# Shaping a minibinder against gluconokinase

The target is gluconokinase.

Target sequence: MLHTQQVKVLIVMGVAGSGKTTLARALVDGSILGLAEFLDADSFHSQSNIDKMSQGLPLTDQDRLPWLKSISTKMISISTISTNVQWIILACSCLKRLYRDTLCHAVHPIESRIVYLECRQDIIVQRIQARQGHFVGLNLVQSQFDALEAPSPTSEPGTIVLDGSKPVDVLCQDLKRLFAGIQV

Starting binder: MRSKEEIKEMILDFMSKYIEDEDELDLLEEFLKEIEFDDEVYDELEEYLEDGDEESFYKISYLLRKARRRQQ

Here is the predicted structure of the unmutated complex.
């Protein structure tokens, strides 16, 4: 590994409850793919977006585009300035192709990859209902699946699709093998 | 005609519109103190700074990453 290797971006996406944040955090904390910086897309929302969501109002594409831009600006900043980081690992729902294209295009020519945590809706509902202190309604789950434009290796080349029902440690090892080129 | 040091100060000022993390800005400032660009790259940087738009942020960032790789 060389000091001069360009940072790469991994976008871990899926609906709320899919485990995207847990997986992204585990990859960073365990240095599974190498030294990495964790970004949570939700921390980049403007106060206007936070206020709108707190009122139960859905965000529009116009609301999301500046939010996606602030995320990509941070990713470019890390890739430009950081000396040790091999990966930026972003947890972001990215339910529409427009959002994924926006992030990936904005960081080009930095290499970016999409990891989609695919999960059945009934599993998502079960997970959300089991969480203590969370107030995600079933209507929000439905709206996320209605909005989801699921990526595939065919439609969005380079996409990695993982079974989000698997334990996080298994998912980490699957990704480690894929990036190491061991898996056949 | 702007000096190389003036261009580096302009880069830091411009990038601060997009980079809000003070630790990152401190690292950028230290990097700019150490870096030497080719004359042609200084001309490109000055052109992008005159444009001063969001696309210039991406273009300047690219030139900075490229320069960092050559020095390390």
């Amino acid at each position: 590994m060389l000091h001069t290797q360009q940072v790469k971006v991994l976008i871990v996406m899926g609906v709320a409850g899919s485990g995207k944040t847990t997986l992204a955090r585990a990859l960073v904390d365990g240095s599974i793919l190498g030294l990495a910086e964790f970004l949570d897309a939700d921390s980049f929302h403007s106060q206007s977006n936070i206020d709108k969501m707190s009122q139960g109002l859905p965000l529009t594409d116009q609301d999301r585009l500046p939010w996606l831009k602030s995320i990509s600006t941070k990713m470019i900043s890390i890739s430009t300035i950081s000396t040790n980081v091999q990966w930026i690992i972003l947890a972001c729902s990215c339910l529409k192709r427009l959002y994924r294209d926006t992030l990936c295009h904005a960081v080009h020519p930095i290499e970016s990859r999409i990891v989609y945590l695919e999960c059945r809706q009934d599993i998502i509902v079960q997970r959300i209902q089991a969480r203590q202190g969370h107030f995600v309604g079933l209507n929000l789950v439905q709206s996320q699946f209605d909005a989801l434009e699921a990526p595939s290796p065919t439609s969005e080349p380079g996409t990695i699709v993982l079974d989000g029902s698997k334990p996080v440690d298994v998912l980490c090892q699957d990704l480690k093998r894929l990036f190491a080129g061991i898996q056949v | 005609m702007r000096s190389k040091e003036e261009i580096k100060e302009m880069i830091l000022d411009f990038m601060s519109k997009y980079i809000e993390d003070e630790d990152e800005l401190d690292l950028l400032e230290e990097f700019l103190k150490e870096i030497e660009f080719d004359d042609e790259v200084y001309d490109e940087l000055e052109e992008y700074l005159e444009d001063g738009d969001e696309e210039s942020f991406y273009k300047i960032s690219y030139l900075l990453r490229k320069a960092r790789r050559r020095q390390q």

Every structure and binding outcome here is a prediction from a computed model, with nothing measured.

## Binder helix 2 and the target helix

Round 1. What happens with Glu24Leu/Arg70Ala, a pair of swaps in the binder's helices 2 and 4?

Prediction: The pair is expected to help, and this design becomes the parent, the basis for further swaps. Glu24 forms a salt bridge with target Lys74 and a hydrogen bond to Ser77, whereas leucine lies against target Ser77 and Ile81. Elsewhere, binder Gln72 gains contact with target Thr4, and binder Leu27 leaves target Ile81. Position 70 has no steady partner before or after, so nonpolar packing at 24 is the likelier cause, though neither swap is tested alone.

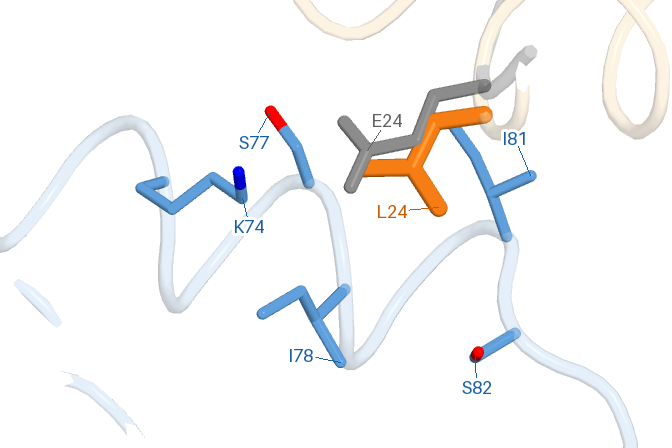
Glu24Leu, with the old side chain in gray, the new one in orange, and target residues including Lys74, Ser77 and Ile81 in blue. Each close-up shows one of several predicted models, with close polar atoms joined by dashes; the text goes by what most predictions agree on, which may be fewer bonds.

## Charged side chains along helix 4

Round 2. Does Arg65Lys, which keeps the positive charge at this helix 4 position, make a difference?

Prediction: Modelled affinity falls steeply, so the parent stays. Arg65 rests against target Ser79, Thr80 and Ile110 and hydrogen-bonds to Thr80. With lysine, the binder cannot be placed reliably. Charge alone seems insufficient, perhaps because lysine lacks arginine's reach and broad, flat guanidinium group.

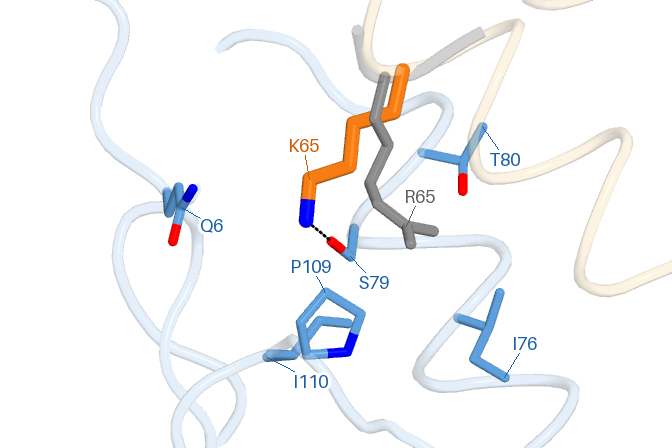
Arg65Lys beside target Ser79, Thr80 and Ile110.

Round 3. How about Glu54Thr/Arg68Asn, which puts shorter, neutral side chains toward both ends of helix 4?

Prediction: This is expected to be a much weaker binder and is dropped. In the parent, Glu54 forms a salt bridge with target Lys69, while Arg68 hydrogen-bonds to the backbone of target Thr80 and Ser82. The variant has no trustworthy bound structure. Lost charge or reach at either position could be responsible.

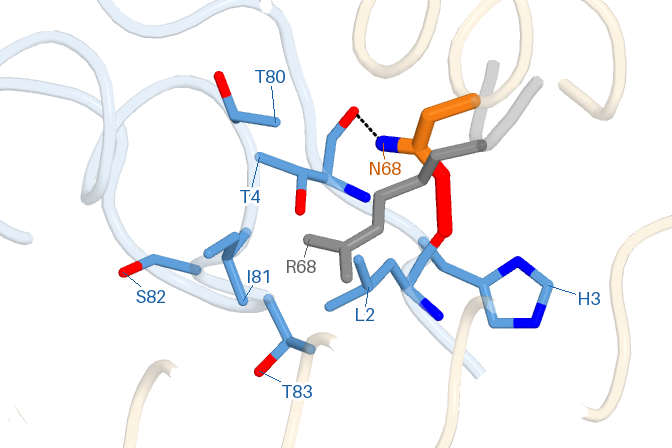
Arg68Asn near target Thr80, Ile81 and Ser82.

## Around target Ile76, Thr80 and Ile81

Round 4. What does Leu28Met, an exchange of one nonpolar side chain for another in helix 2, do?

Prediction: It is expected to hurt, and Leu28 stays. Both side chains touch target Ile81. With methionine, binder Leu27 regains Ile81, while binder Gln72 loses target Thr4. These shifts do not clearly explain the result, although flexible methionine may cost more to hold in place.

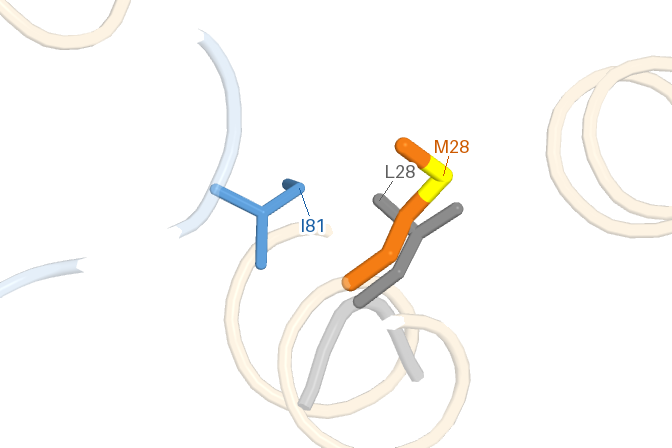
Leu28Met next to target Ile81.

Round 5. Tyr58Lys trades an aromatic ring in helix 4 for a charged chain; which way does that go?

Prediction: Computed affinity rises, and Lys58 joins the parent. Tyrosine and lysine both lean on target Ile76, lysine presumably through its hydrocarbon stem. The partner is unchanged, so the contacts leave the gain unexplained.

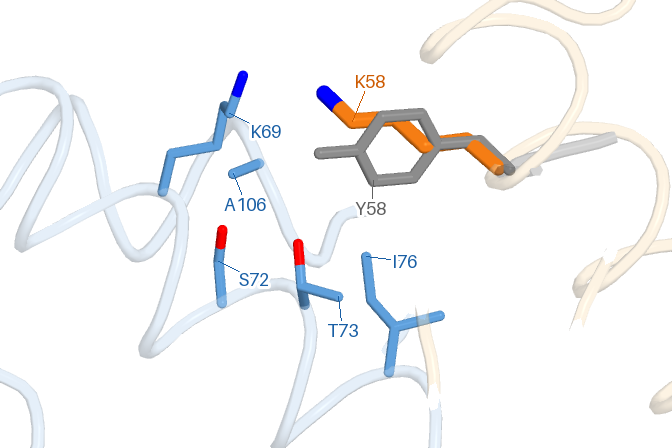
Tyr58Lys with target Lys69, Thr73 and Ile76.

Round 6. And if Leu64Arg adds a positive charge farther along the same helix?

Prediction: The swap is expected to hurt badly and is not kept. Leu64 sits against target Thr80, and the arginine variant finds no convincing way to dock. A compact nonpolar side chain may suit threonine's methyl group, whereas a long charged one could be hard to bury there.

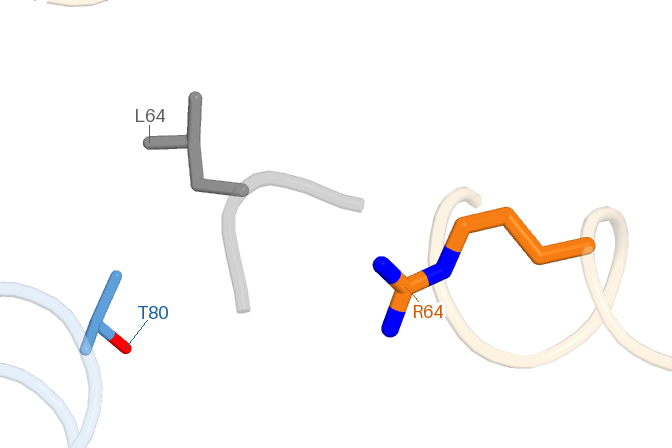
Leu64Arg, laid onto the parent's pose, beside target Thr80.

Round 7. What follows from Ser61Pro/Ala70Leu, both in helix 4?

Prediction: A far weaker binder is expected, and the parent stands. Ser61 contacts target Thr80, while Ala70 has no lasting partner. The variant's placement is too uncertain to interpret. Proline lacks the backbone NH that a helix uses for hydrogen bonding, so distortion is a plausible cause, but its effect cannot be separated from that of Ala70Leu.

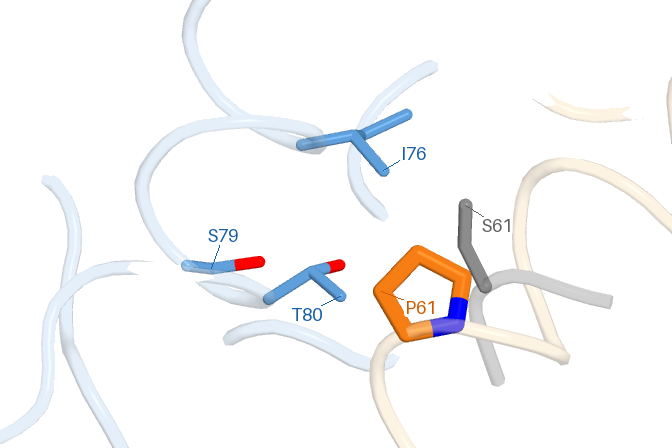
Ser61Pro with target Ile76, Ser79 and Thr80.

## Helix 4, from target Lys69 to the loops

Round 8. Suppose Arg65Leu/Ala70Ile makes helix 4 more hydrophobic; what then?

Prediction: There is a large drop in predicted affinity, and neither swap is retained. Arg65's packing against target Ser79, Thr80 and Ile110 and its hydrogen bond to Thr80 give way to a leucine contact with target Gln6. Binder position 70 still has no steady contact, which points toward position 65 as the cause.

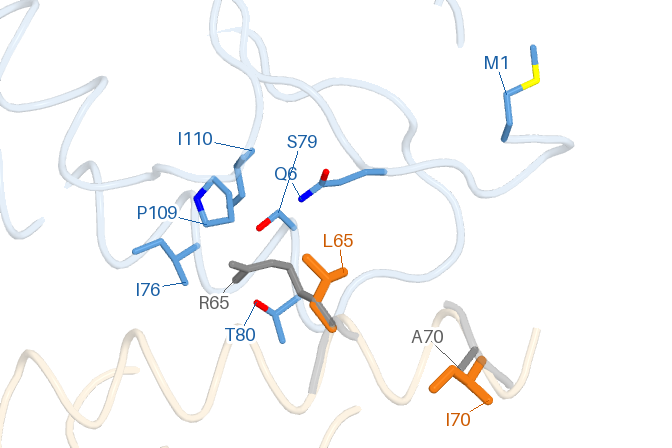
Arg65Leu/Ala70Ile with target Gln6, Ser79, Thr80 and Ile110.

Round 9. What is the effect of trimming a helix 4 side chain with Glu54Ala?

Prediction: Modelled affinity is essentially unchanged, and the parent keeps Glu54. Glutamate lies along target Lys69 and forms a salt bridge with it, while alanine only grazes it. The bridge apparently adds little, as is common where water competes for charges. This also casts suspicion on Arg68Asn in round 3, although threonine at 54 may behave differently from alanine.

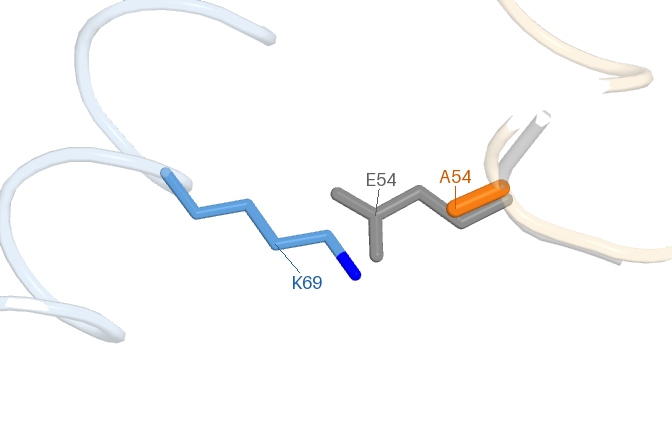
Glu54Ala opposite target Lys69.

Round 10. How does Arg65Leu fare on its own?

Prediction: Alone, it is still expected to hurt greatly, so Arg65 remains. Leucine merely brushes target Gln6, Ser79 and Thr80, and its side chain cannot hydrogen-bond. Binder Arg68 also loses its bond to the backbone of target Ser82. This swap suffices for a loss like that in round 8. Together with the lysine result, it suggests that the site favors arginine's combination of shape and hydrogen bonding.

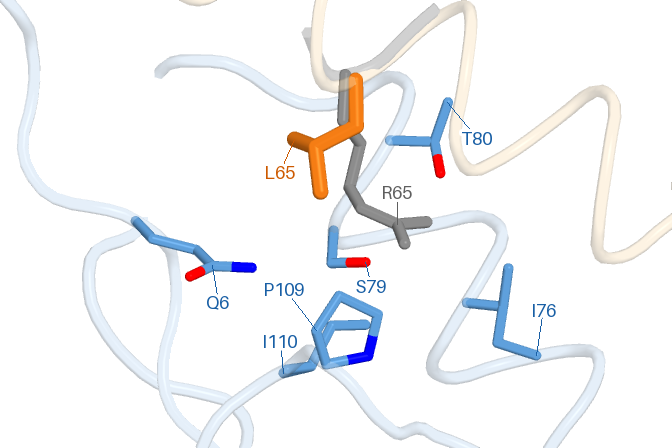
Arg65Leu among target Gln6, Ser79, Thr80 and Ile110.

## The target helix and its turn at Ser82

Round 11. Where does Leu24Lys/Gln72Glu, which adds charges to helix 2 and the binder's tail, take the design?

Prediction: Computed affinity falls sharply, and the pair is discarded. In the parent, Leu24 covers target Ser77 and Ile81, while Gln72 only skims target Leu2, His3 and Thr4. No dependable complex emerges for the variant. Lysine at 24 might lose nonpolar packing and repel target Lys74, the original glutamate's partner, but the tail swap may contribute too.

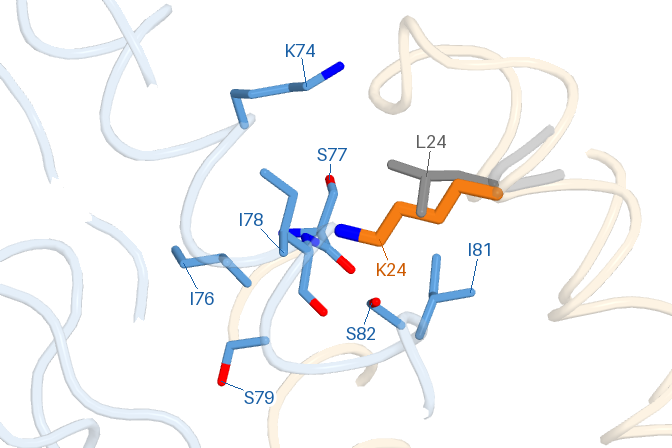
Leu24Lys, overlaid on the parent's pose, with target Lys74, Ser77 and Ile81.

Round 12. Glu54Asp/Arg68Lys shortens two helix 4 side chains while keeping their charges; what should we expect?

Prediction: This is expected to be a stronger binder, and it becomes the parent. Asp54 keeps the salt bridge to target Lys69, and Lys68 keeps the hydrogen bonds to the backbone of target Thr80 and Ser82. Carbonyls exposed near the end of a helix generally suit a positive donor. The shorter side chains may fit more comfortably, but the contacts show neither why the pair gains nor which swap matters.

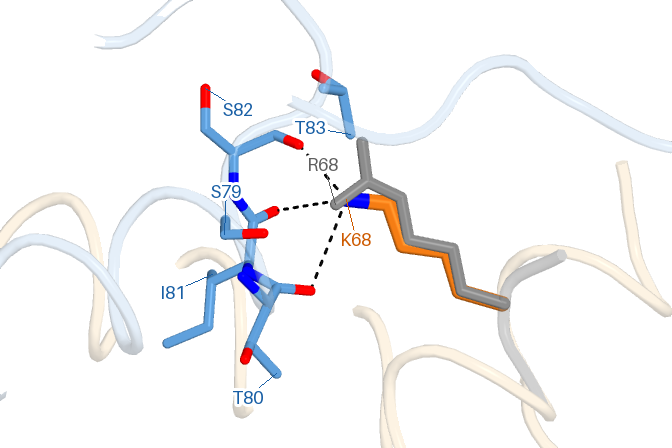
Arg68Lys beside target Thr80, Ile81 and Ser82.

Round 13. What comes of Leu27Gln/Phe57Trp, with a polar side chain in helix 2 and a larger ring in helix 4?

Prediction: Together they are expected to hurt, leaving the parent in place. Binder Leu27, which touches target Ile81 in this parent, becomes a glutamine with only glancing contact to target Ile81, Ser82 and Thr83. Tryptophan meets target Thr73 and Ile76 as phenylalanine does, but binder Ser61 loses target Thr80. Either reduced nonpolar cover or a bulky ring nudging helix 4 could explain the decline.

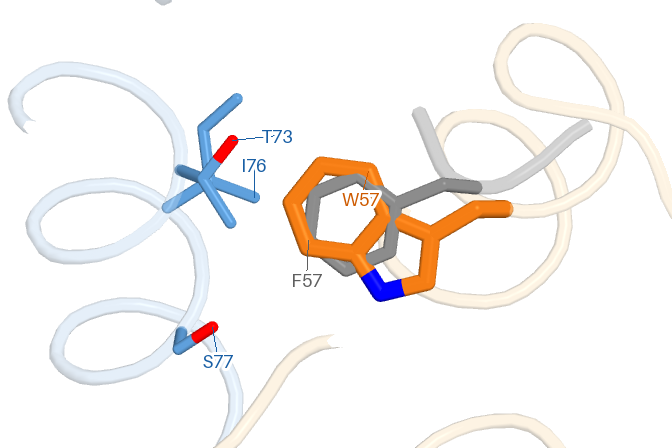
Phe57Trp against target Thr73, Ile76 and Ser77.

Round 14. How does the binder respond to Leu28Val/Lys68Gln, in helices 2 and 4?

Prediction: Its predicted affinity falls a long way, and both swaps are set aside. The parent's Leu28 contacts target Ile81, and its Lys68 bonds to the backbone of target Thr80 and Ser82. How the variant would sit is unresolved. Valine is shorter and less suited to helices, while glutamine can donate hydrogen bonds but lacks the charge. Either could matter.

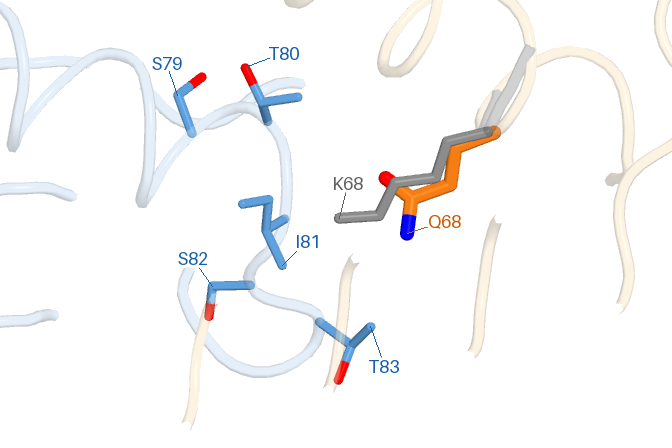
Lys68Gln, placed on the parent's pose, near target Thr80 and Ser82.

Round 15. What about Ile19Val, which removes one carbon from a side chain in the loop after helix 1?

Prediction: The swap is expected to help and is carried forward. Isoleucine contacts target Ser77 and Ile81, whereas valine keeps only Ile81. A smaller side chain may let the loop settle more easily, though the contacts alone do not account for the gain.

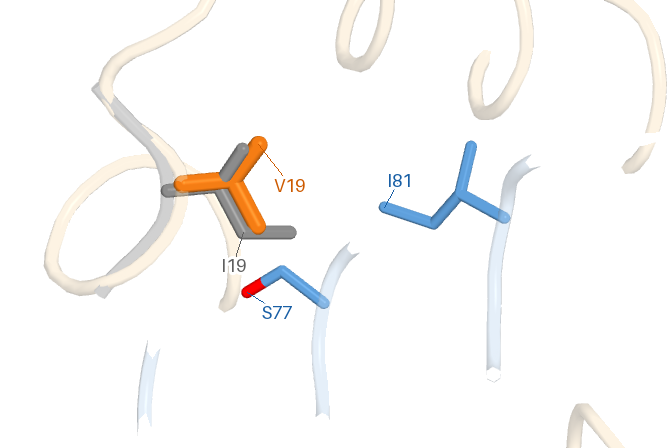
Ile19Val with target Ser77 and Ile81.

## The interface as a whole

The best design overall carries Ile19Val/Glu24Leu/Glu54Asp/Tyr58Lys/Arg68Lys/Arg70Ala. It is expected to be a far stronger binder than the starting design, and its interface is modelled with confidence.

Final binder: MRSKEEIKEMILDFMSKYVEDEDLLDLLEEFLKEIEFDDEVYDELEEYLEDGDDESFKKISYLLRKAKRAQQ

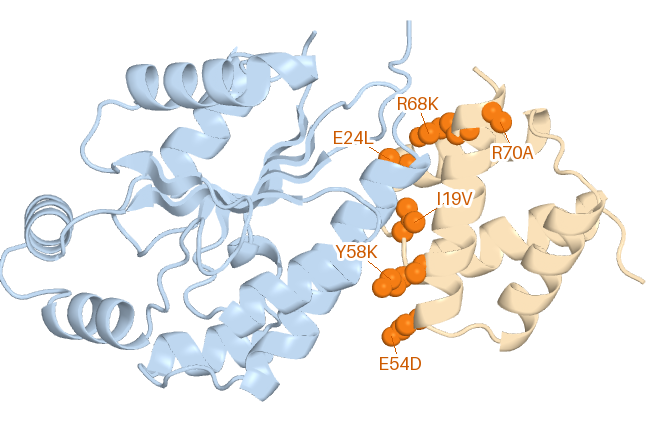
The whole final complex, with the target in pale blue, the binder in pale orange, and side chains that differ from the start as orange spheres.

The predictions favor nonpolar cover along the target helix. Binder Val19, Leu24 and Leu28 gather around target Ile81, binder Phe57 spans target Thr73 and Ile76, and binder Leu64 joins the small Ser61 against target Thr80. Binder Tyr18, Asp21 and Tyr62 meet target Thr73, Lys74 and Pro109 respectively, but their importance is untested.

Near the end of that helix, the predictions favor arginine at binder position 65 and a positive hydrogen-bond donor at 68, with lysine preferred there when paired with Asp54. The salt bridge from position 54 looks dispensable, and lysine is favored over tyrosine at 58.

They disfavor lysine or leucine at 65, arginine at 64 and methionine at 28. On the less direct evidence of paired swaps, they also argue against proline at 61, lysine at 24, valine at 28, a neutral amide at 68, and glutamine at 27 combined with tryptophan at 57.